Target, a lipoyl-binding domain-containing protein from Bacteroidota (possibly one domain of it): MKYDILVTEQGEYKTTFSRKYLIRKNYAPLNIKNVISAIPGTIIKLNIALKDEVAEGDVLLELDAMKMHNKILAPMSGIIKSIHVTEGVRVPKNFLMVEFE

Starting binder, a nanobody of 125 residues: QVQLVESGGGVVQPGRSLRLSCAASGSISSIDVMGWYRQAPGKQRELVASIPISDDKANYADSVKGRFTISRDNSKNTMYLQMNSLKPEDTAVYYCYALNLGRGYSGYPYNKAYWGQGTQVTVSS

Structure prediction before any mutation:
């Protein structure tokens, strides 16, 4: 049984972190290419390198937050333009972690 | 093989400004991203700002947006952090970092990070 923790303004609850939330990017075109931390946490694994071609849903990195490993998935298929994080450092909430070309 | 040296820290009053510098030397052509993190007493170190070498679109933590500005002088291999409107909660040791990010092979990324020794920033009345 696999799930991620979703933190909202109203509280915390367990859920399969929805690709539907990430796929609603047609309302904010620039956000489609930006992978931003939804919760603060420590980068425990970085599965990508610059110029990698990834498919929508591929695991980009893993974040240790709220005592759980949270897999951060690619919101689109595309090529990795930039990576702003590295393993072992803590990212705050709303920090740009990965940008697509 | 990359050396990073920070400078520019000090003691300032709230509302004042400081400019931090991070000079890079050694095998700097392999660096893809530079940035800053900080560690306050009793806290975990956290990312503050970053900027890719290939473009100048800087990224900032919410706690510093609008107050801090990262920039680079490529002719001197130096990155700067302009810190305006400083608050007591900005008190920390500030470290610059540089990332050599793996590229060109799938399934096995190689990432190398370099860190400086840090410079103390203290904001107090």
């Amino acid at each position: 049984m696999k799930y991620d923790i979703l933190v909202t303004e109203q509280g915390e609850y367990k859920t399969t972190f929805s690709r539907k939330y990430l796929i609603r990017k047609n309302y904010a075109p620039l956000n489609i290419k930006n992978v931003i931390s939804a919760i603060p946490g420590t980068i425990i694994k970085l599965n990508i390198a610059l110029k990698d071609e990834v498919a929508e849903g591929d695991v980009l990195l893993e974040l240790d937050a709220m005592k759980m490993h949270n897999k951060i998935l690619a919101p689109m298929s595309g090529i990795i333009k930039s990576i702003h994080v590295t393993e072992g450092v803590r990212v705050p909430k709303n920090f740009l972690m990965v940008e697509f070309e | 093989q990359v050396q990073l040296v920070e400078s520019g820290g000090g003691v300032v009053q709230p509302g004042r400004s400081l400019r931090l510098s991070c000079a890079a030397s050694g095998s700097i052509s392999s660096i893809d991203v530079m940035g800053w993190y900080r560690q306050a007493p009793g806290k975990q170190r956290e990312l503050v700002a970053s900027i890719p070498i290939s473009d100048d679109k800087a990224n900032y933590a919410d706690s510093v947006k609008g107050r801090f500005t990262i920039s680079r002088d490529n002719s001197k291999n130096t990155m700067y952090l302009q810190m305006n409107s400083l608050k007591p909660e900005d008190t920390a040791v500030y470290y610059c970092y540089a990332l050599n990010l793996g590229r060109g092979y799938s399934g096995y990324p190689y990432n190398k990070a370099y860190w400086g020794q840090g410079t103390q920033v203290t904001v107090s009345s």

The site combines strands and loops, chiefly the target's Leu46 to Asp52 and Lys81 to Glu99. The nanobody meets it with all three CDR loops and part of its framework, and is numbered sequentially rather than by an antibody scheme. Structures and changes in binding are all computed here, and none is measured. Each round is compared with the baseline, the best design so far, and substitutions always belong to the binder.

## Round 1

Ser50Gln + Leu99Val is predicted to be very harmful. In the baseline, Ser50 of CDR2 packs against and hydrogen-bonds to the target's His84, while Leu99 of CDR3 rests on the target's Thr86. Glutamine may be too long for serine's place, but the variant has no reliable pose to confirm this.

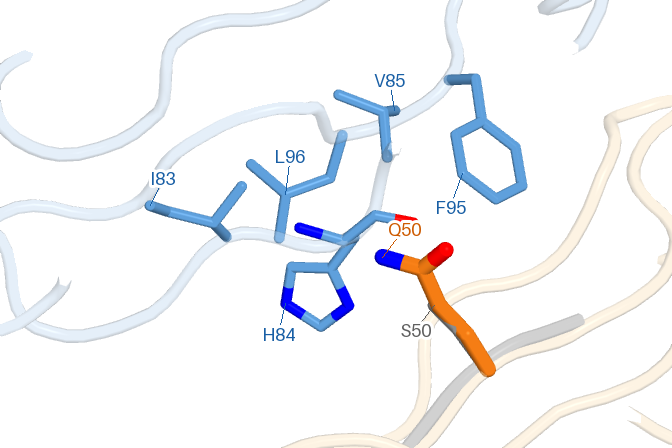
Ser50Gln overlaid on the baseline pose near target His84 and Phe95, with the old side chain gray, the new one orange and target residues blue. Each close-up shows one of several predicted models, with close polar atoms joined by dashes; a bond that most other predictions lack is treated as absent in the text.

## Round 2

A large predicted loss follows Leu101Met + Pro109Met. In CDR3, Leu101 lies against the target's Leu50 and Ile83, and Pro109 against its Asn47 and Ile48. Two flexible methionines may define the loop less well, though their placement is uncertain.

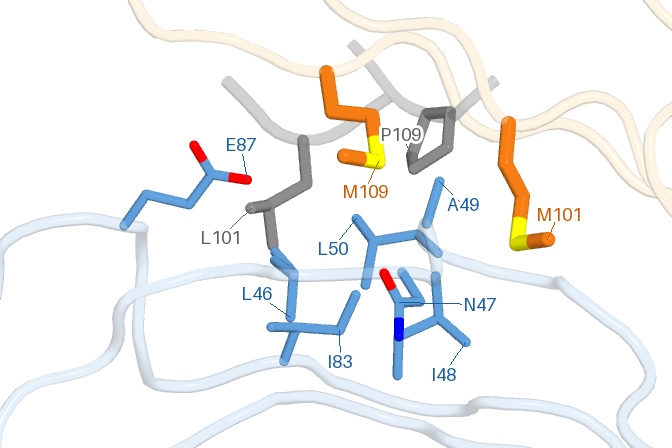
Leu101Met + Pro109Met beside target Asn47, Ile48, Leu50 and Ile83.

## Round 3

Gly102Tyr + Arg103Tyr is predicted to do severe harm. Both original CDR3 residues only graze the target, around its Ala49. Two aromatic rings could crowd this edge, but no dependable pose emerges.

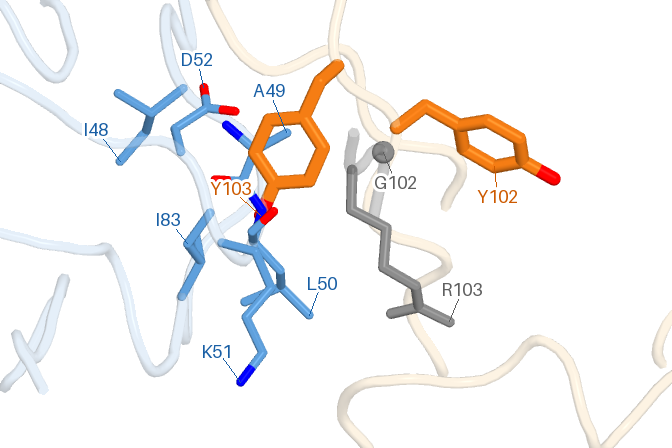
Gly102Tyr + Arg103Tyr overlaid on the baseline pose near target Ala49 and Leu50.

## Round 4

Tyr97Leu is predicted to be harmful. Tyr97 in CDR3 hydrogen-bonds to the backbone of the target's His84, which a leucine side chain cannot do. That may matter in this baseline, although the new contacts are unresolved.

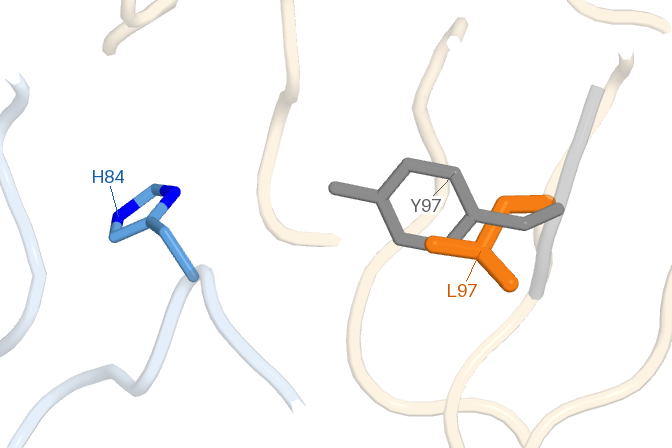
Tyr97Leu beside target His84.

## Round 5

The prediction for Ser50Lys + Leu101Ser + Gly102Asn is strongly harmful. A long, charged side chain replaces the partner of the target's His84, and position 101 gives up the bulk that covered the target's Leu50 and Ile83. With three changes and an uncertain pose, the cause stays open.

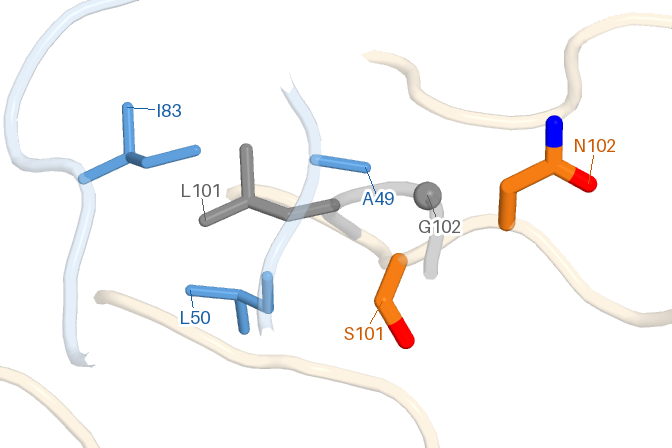
Leu101Ser + Gly102Asn overlaid on the baseline pose near target Ala49, Leu50 and Ile83.

## Round 6

Ser50Gly alone is predicted to be very harmful. The variant cannot be placed reliably, but glycine has no side chain to offer the target's His84. Smallness is evidently not enough here, and serine's hydroxyl probably matters.

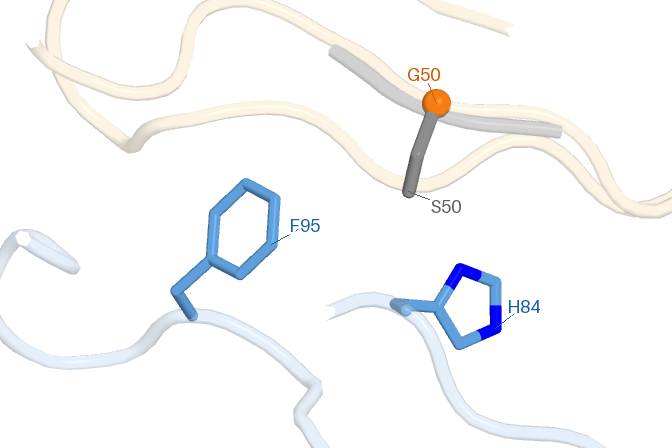
Ser50Gly overlaid on the baseline pose near target His84 and Phe95.

## Round 7

Leu99Met + Arg103Gly comes out as harmful in the prediction. It alters the residue resting on the target's Thr86 and removes a side chain skimming its Ala49. Added flexibility could be responsible, but the pose is too doubtful to say.

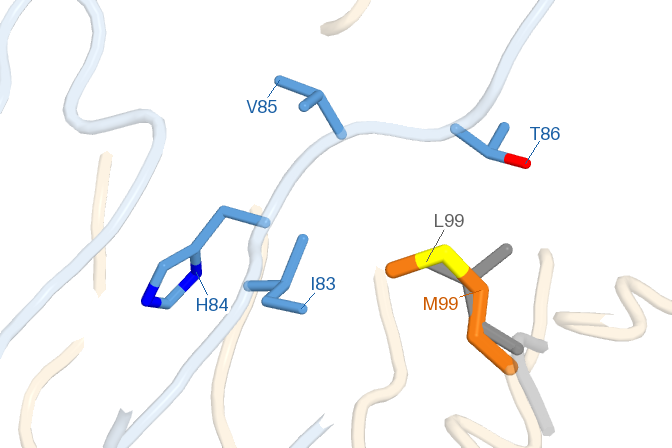
Leu99Met near target Val85 and Thr86.

## Round 8

Asp32Asn + Leu99Gln + Pro109Val is predicted to be harmless but no improvement, so the baseline stays. Asn32 in CDR1 keeps aspartate's contact with the target's Leu50. Gln99 adds hydrogen bonds to the target's Thr86 and Val85 backbone, while Val109 retains only Ile48 of proline's two target partners. Gains and losses may cancel.

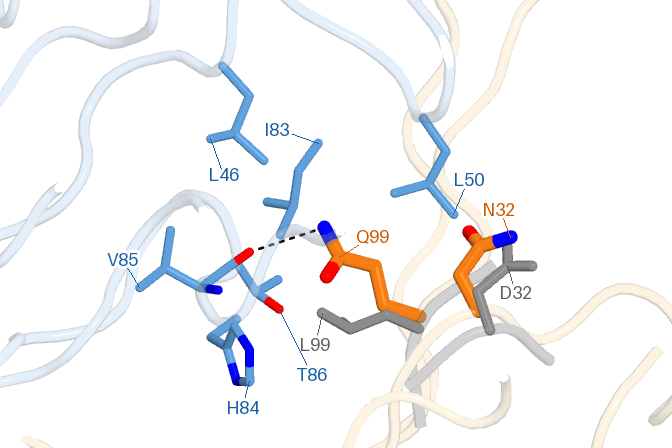
Asp32Asn + Leu99Gln near target Leu50, Val85 and Thr86.

## Round 9

Leu99Val leaves predicted binding essentially unchanged and is not kept. Valine sits against the target's Thr86 as leucine does. Its harmlessness points to Ser50Gln as the likelier problem in round 1.

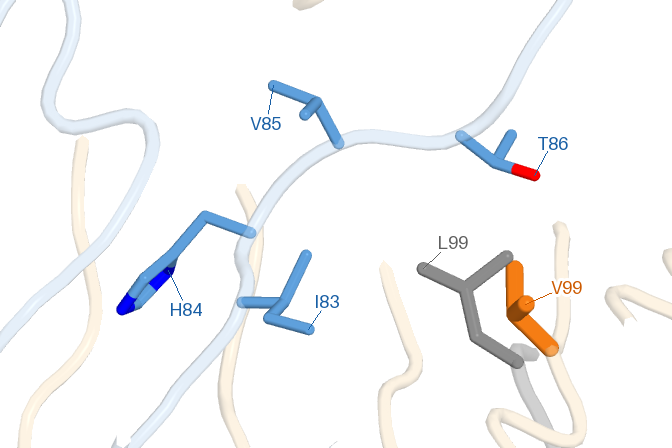
Leu99Val beside target Thr86.

## Round 10

Leu101Trp + Pro109Leu + Asn111Trp is predicted to be highly harmful. The original CDR3 residues together cover the target's Leu46, Asn47, Ile48, Leu50 and Ile83. This largely hydrophobic patch may lack room for two tryptophans, though no trustworthy pose shows a clash.

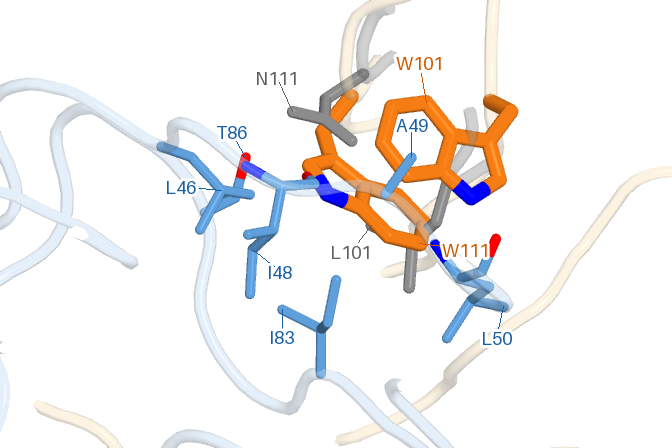
Leu101Trp + Asn111Trp overlaid on the baseline pose near target Leu46, Leu50 and Ile83.

## Round 11

Pro52Ala + Leu101Asn + Tyr110Ser is predicted to be very helpful, and becomes the baseline. Where leucine only packed, Asn101 still touches the target's Ile83, hydrogen-bonds to its backbone, and pairs main chain to main chain with the target's Leu50. A short amide can satisfy backbone groups that a hydrocarbon merely covers.

Ala52 in CDR2 largely withdraws from the target's His84, and the binder's Val33 gains contact there. Position 110 has no steady target contact before or after. The new hydrogen bonds are a plausible explanation, but the three substitutions share the credit.

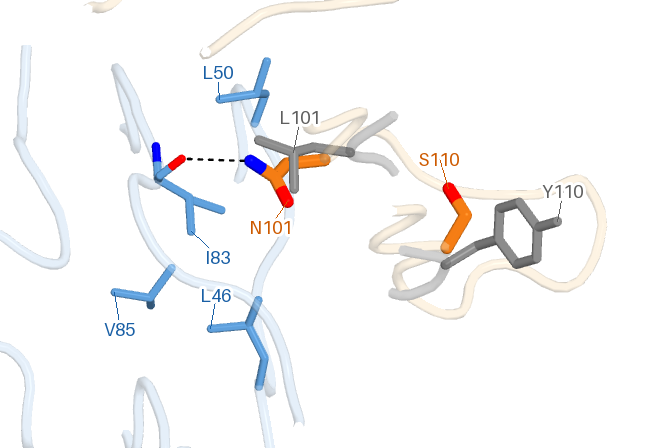
Leu101Asn + Tyr110Ser with target Leu50 and Ile83.

## Round 12

Asn101Ala + Gly107Tyr + Asn111Gln is predicted to be harmful. Ala101 still touches the target's Ile83 but loses both hydrogen bonds, and the binder's Arg103 loses its salt bridge to the target's Asp52. Gln111 newly reaches the target's Val85 and Thr86, while Tyr107 finds no steady partner. The lost polar contacts may outweigh the gains.

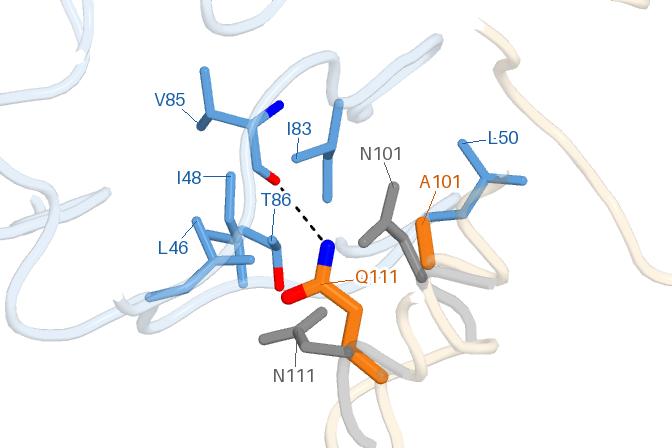
Asn101Ala + Asn111Gln near target Leu50, Ile83, Val85 and Thr86.

## Round 13

Severe harm is predicted for Ser50Asp + Tyr97Phe. The pair removes two hydroxyls at positions that hydrogen-bond to the target's His84, one through its backbone. Placing a charge within the interface could add to the cost, but the pose is unreliable.

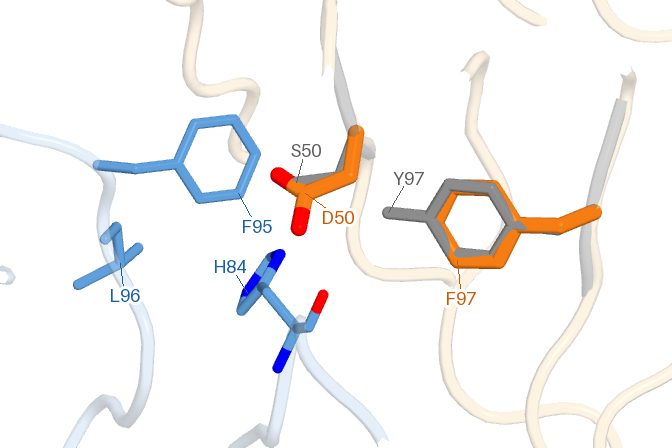
Ser50Asp + Tyr97Phe overlaid on the baseline pose near target His84.

## Round 14

Arg103Asn is predicted to be neutral and is not adopted. The salt bridge to the target's Asp52 disappears, and asparagine only brushes its Ala49 and Leu50. The bridge appears dispensable, perhaps because other bonds form, including one between the backbones of binder Gly104 and target Leu50.

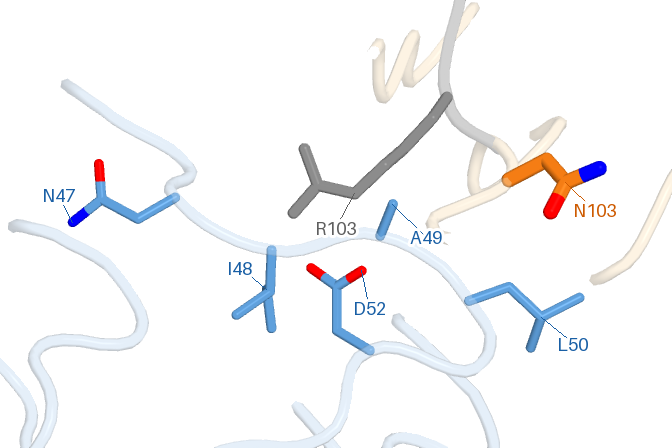
Arg103Asn near target Ala49, Leu50 and Asp52.

## Round 15

On its own, Asn111Gln is predicted to be helpful, and it joins the baseline. Asparagine only packs against the target's Leu46. Glutamine keeps that contact, adds packing on the target's Thr86, and hydrogen-bonds to both Thr86 and the Val85 backbone. One extra methylene seems to bring the amide within reach. The loss in round 12 therefore probably arose from the other two substitutions.

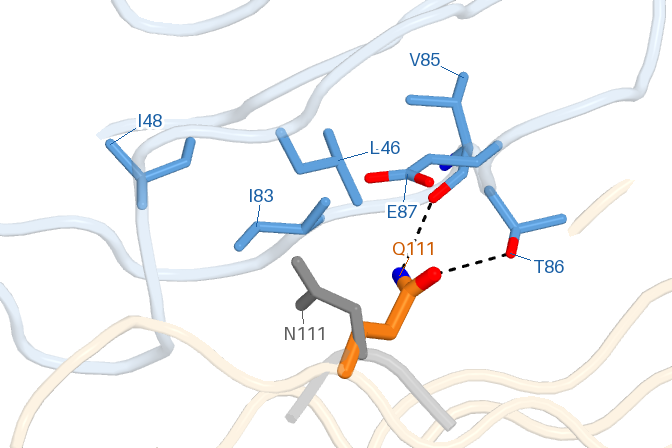
Asn111Gln with target Leu46, Val85 and Thr86.

## Round 16

Asn59Leu is predicted to be very harmful. Leucine preserves this CDR2 position's packing against the target's Phe95 and Leu96 and even adds His84, but the hydrogen bond to the Leu96 backbone is gone. Despite the hydrophobic surroundings, that bond appears worth more than the extra packing.

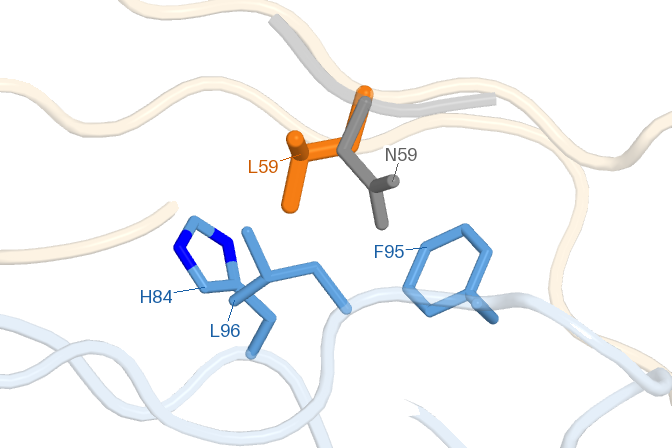
Asn59Leu against target His84, Phe95 and Leu96.

## Round 17

With Val33Tyr + Leu99Thr, the predicted harm is large. Tyr33 in CDR1 spreads from the target's His84 onto Ser82 and Ile83, while Thr99 leaves His84 and scarcely reaches Thr86. The binder's Asn101 and Gln111 lose their hydrogen bonds to the target's Ile83 and Thr86, respectively. The ring may displace its neighbours, though threonine could also contribute.

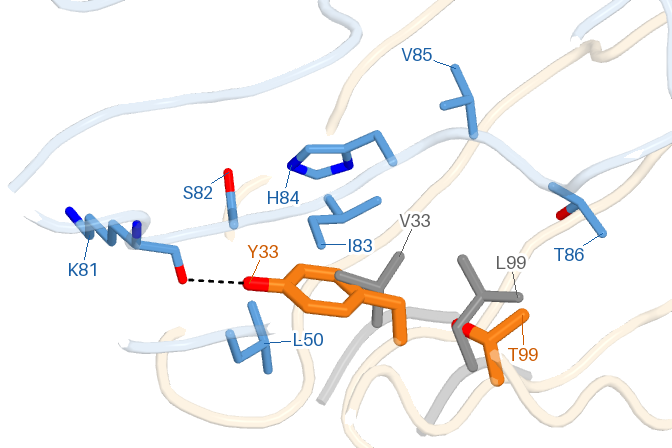
Val33Tyr + Leu99Thr along target Ser82, Ile83, His84 and Thr86.

## Round 18

Tyr97Leu + Gly102Ser is predicted to be helpful, and both substitutions are carried forward. Position 97 trades its hydrogen bond to the target's His84 backbone for packing on Thr86. Ser102 touches the target's Ala49 and Leu50 only lightly, and the binder's Arg103 regains contact with that alanine.

Tyr97Leu alone was unfavorable in round 4. Either Ser102 or the substitutions adopted since could account for the reversal, and the contacts do not settle which.

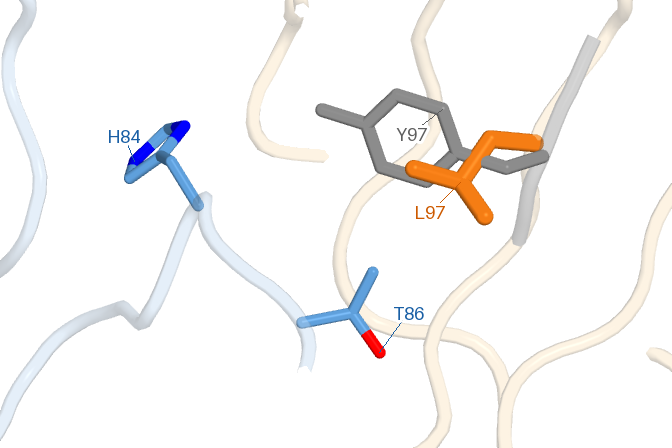
Tyr97Leu with target His84 and Thr86.

## Round 19

Asn101Ile is predicted to be strongly harmful. Isoleucine packs more widely, against the target's Leu46, Ala49 and Ile83, and keeps the main-chain bond with its Leu50. It loses the hydrogen bond to the Ile83 backbone, and some contacts elsewhere lapse. This single substitution supports the inference that asparagine's amide matters more than hydrophobic coverage.

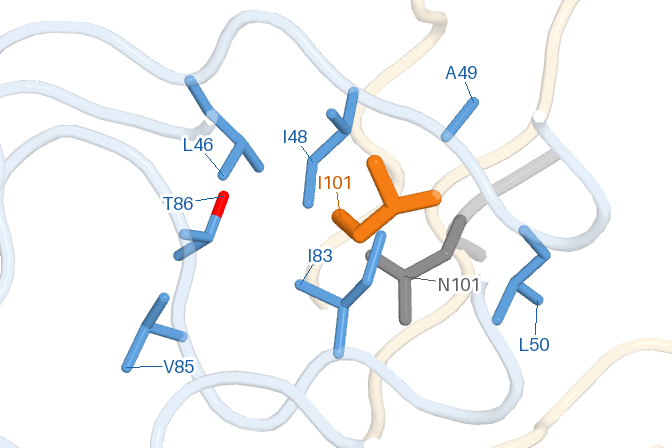
Asn101Ile among target Leu46, Ala49, Leu50 and Ile83.

## The final design

The best design is the baseline from round 18, carrying Pro52Ala + Tyr97Leu + Leu101Asn + Gly102Ser + Tyr110Ser + Asn111Gln. It is predicted to bind far better than the start, with a confidently modelled interface.

Final sequence: QVQLVESGGGVVQPGRSLRLSCAASGSISSIDVMGWYRQAPGKQRELVASIAISDDKANYADSVKGRFTISRDNSKNTMYLQMNSLKPEDTAVYYCLALNNSRGYSGYPSQKAYWGQGTQVTVSS

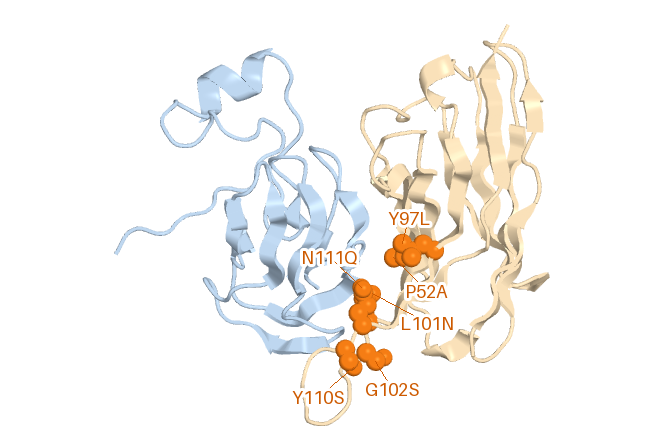
The final complex, with the target pale blue, the binder pale orange and side chains that differ from the start as orange spheres.

## What the target wants

The predictions favor compact polar side chains that reach specific hydrogen-bond partners, often on the target's backbone. Binder Asn59 serves target Leu96, Asn101 serves target Ile83 and Leu50, and Gln111 serves target Val85 and Thr86. Ser50 suits the target's His84, and every variant replacing it fares much worse, though only glycine is tried alone.

Around these, the favored design places modest aliphatic residues: Val33 on target His84, Leu99 on His84 and Thr86, and, in this background, Leu97 on Thr86. The framework's Arg45, Glu46 and Leu47 meet the target from Val89 to Pro92, and Asp55 and Lys57 pair with the target's Lys81 and Glu99, but these five binder positions are untested. Positions 32, 99, 103 and 109 each tolerate some change.

The predictions argue against exchanging the amides at 59 and 101 for hydrophobic side chains, even when packing increases. They also discourage added aromatic bulk in CDR1 and CDR3, although that evidence comes only from combined substitutions.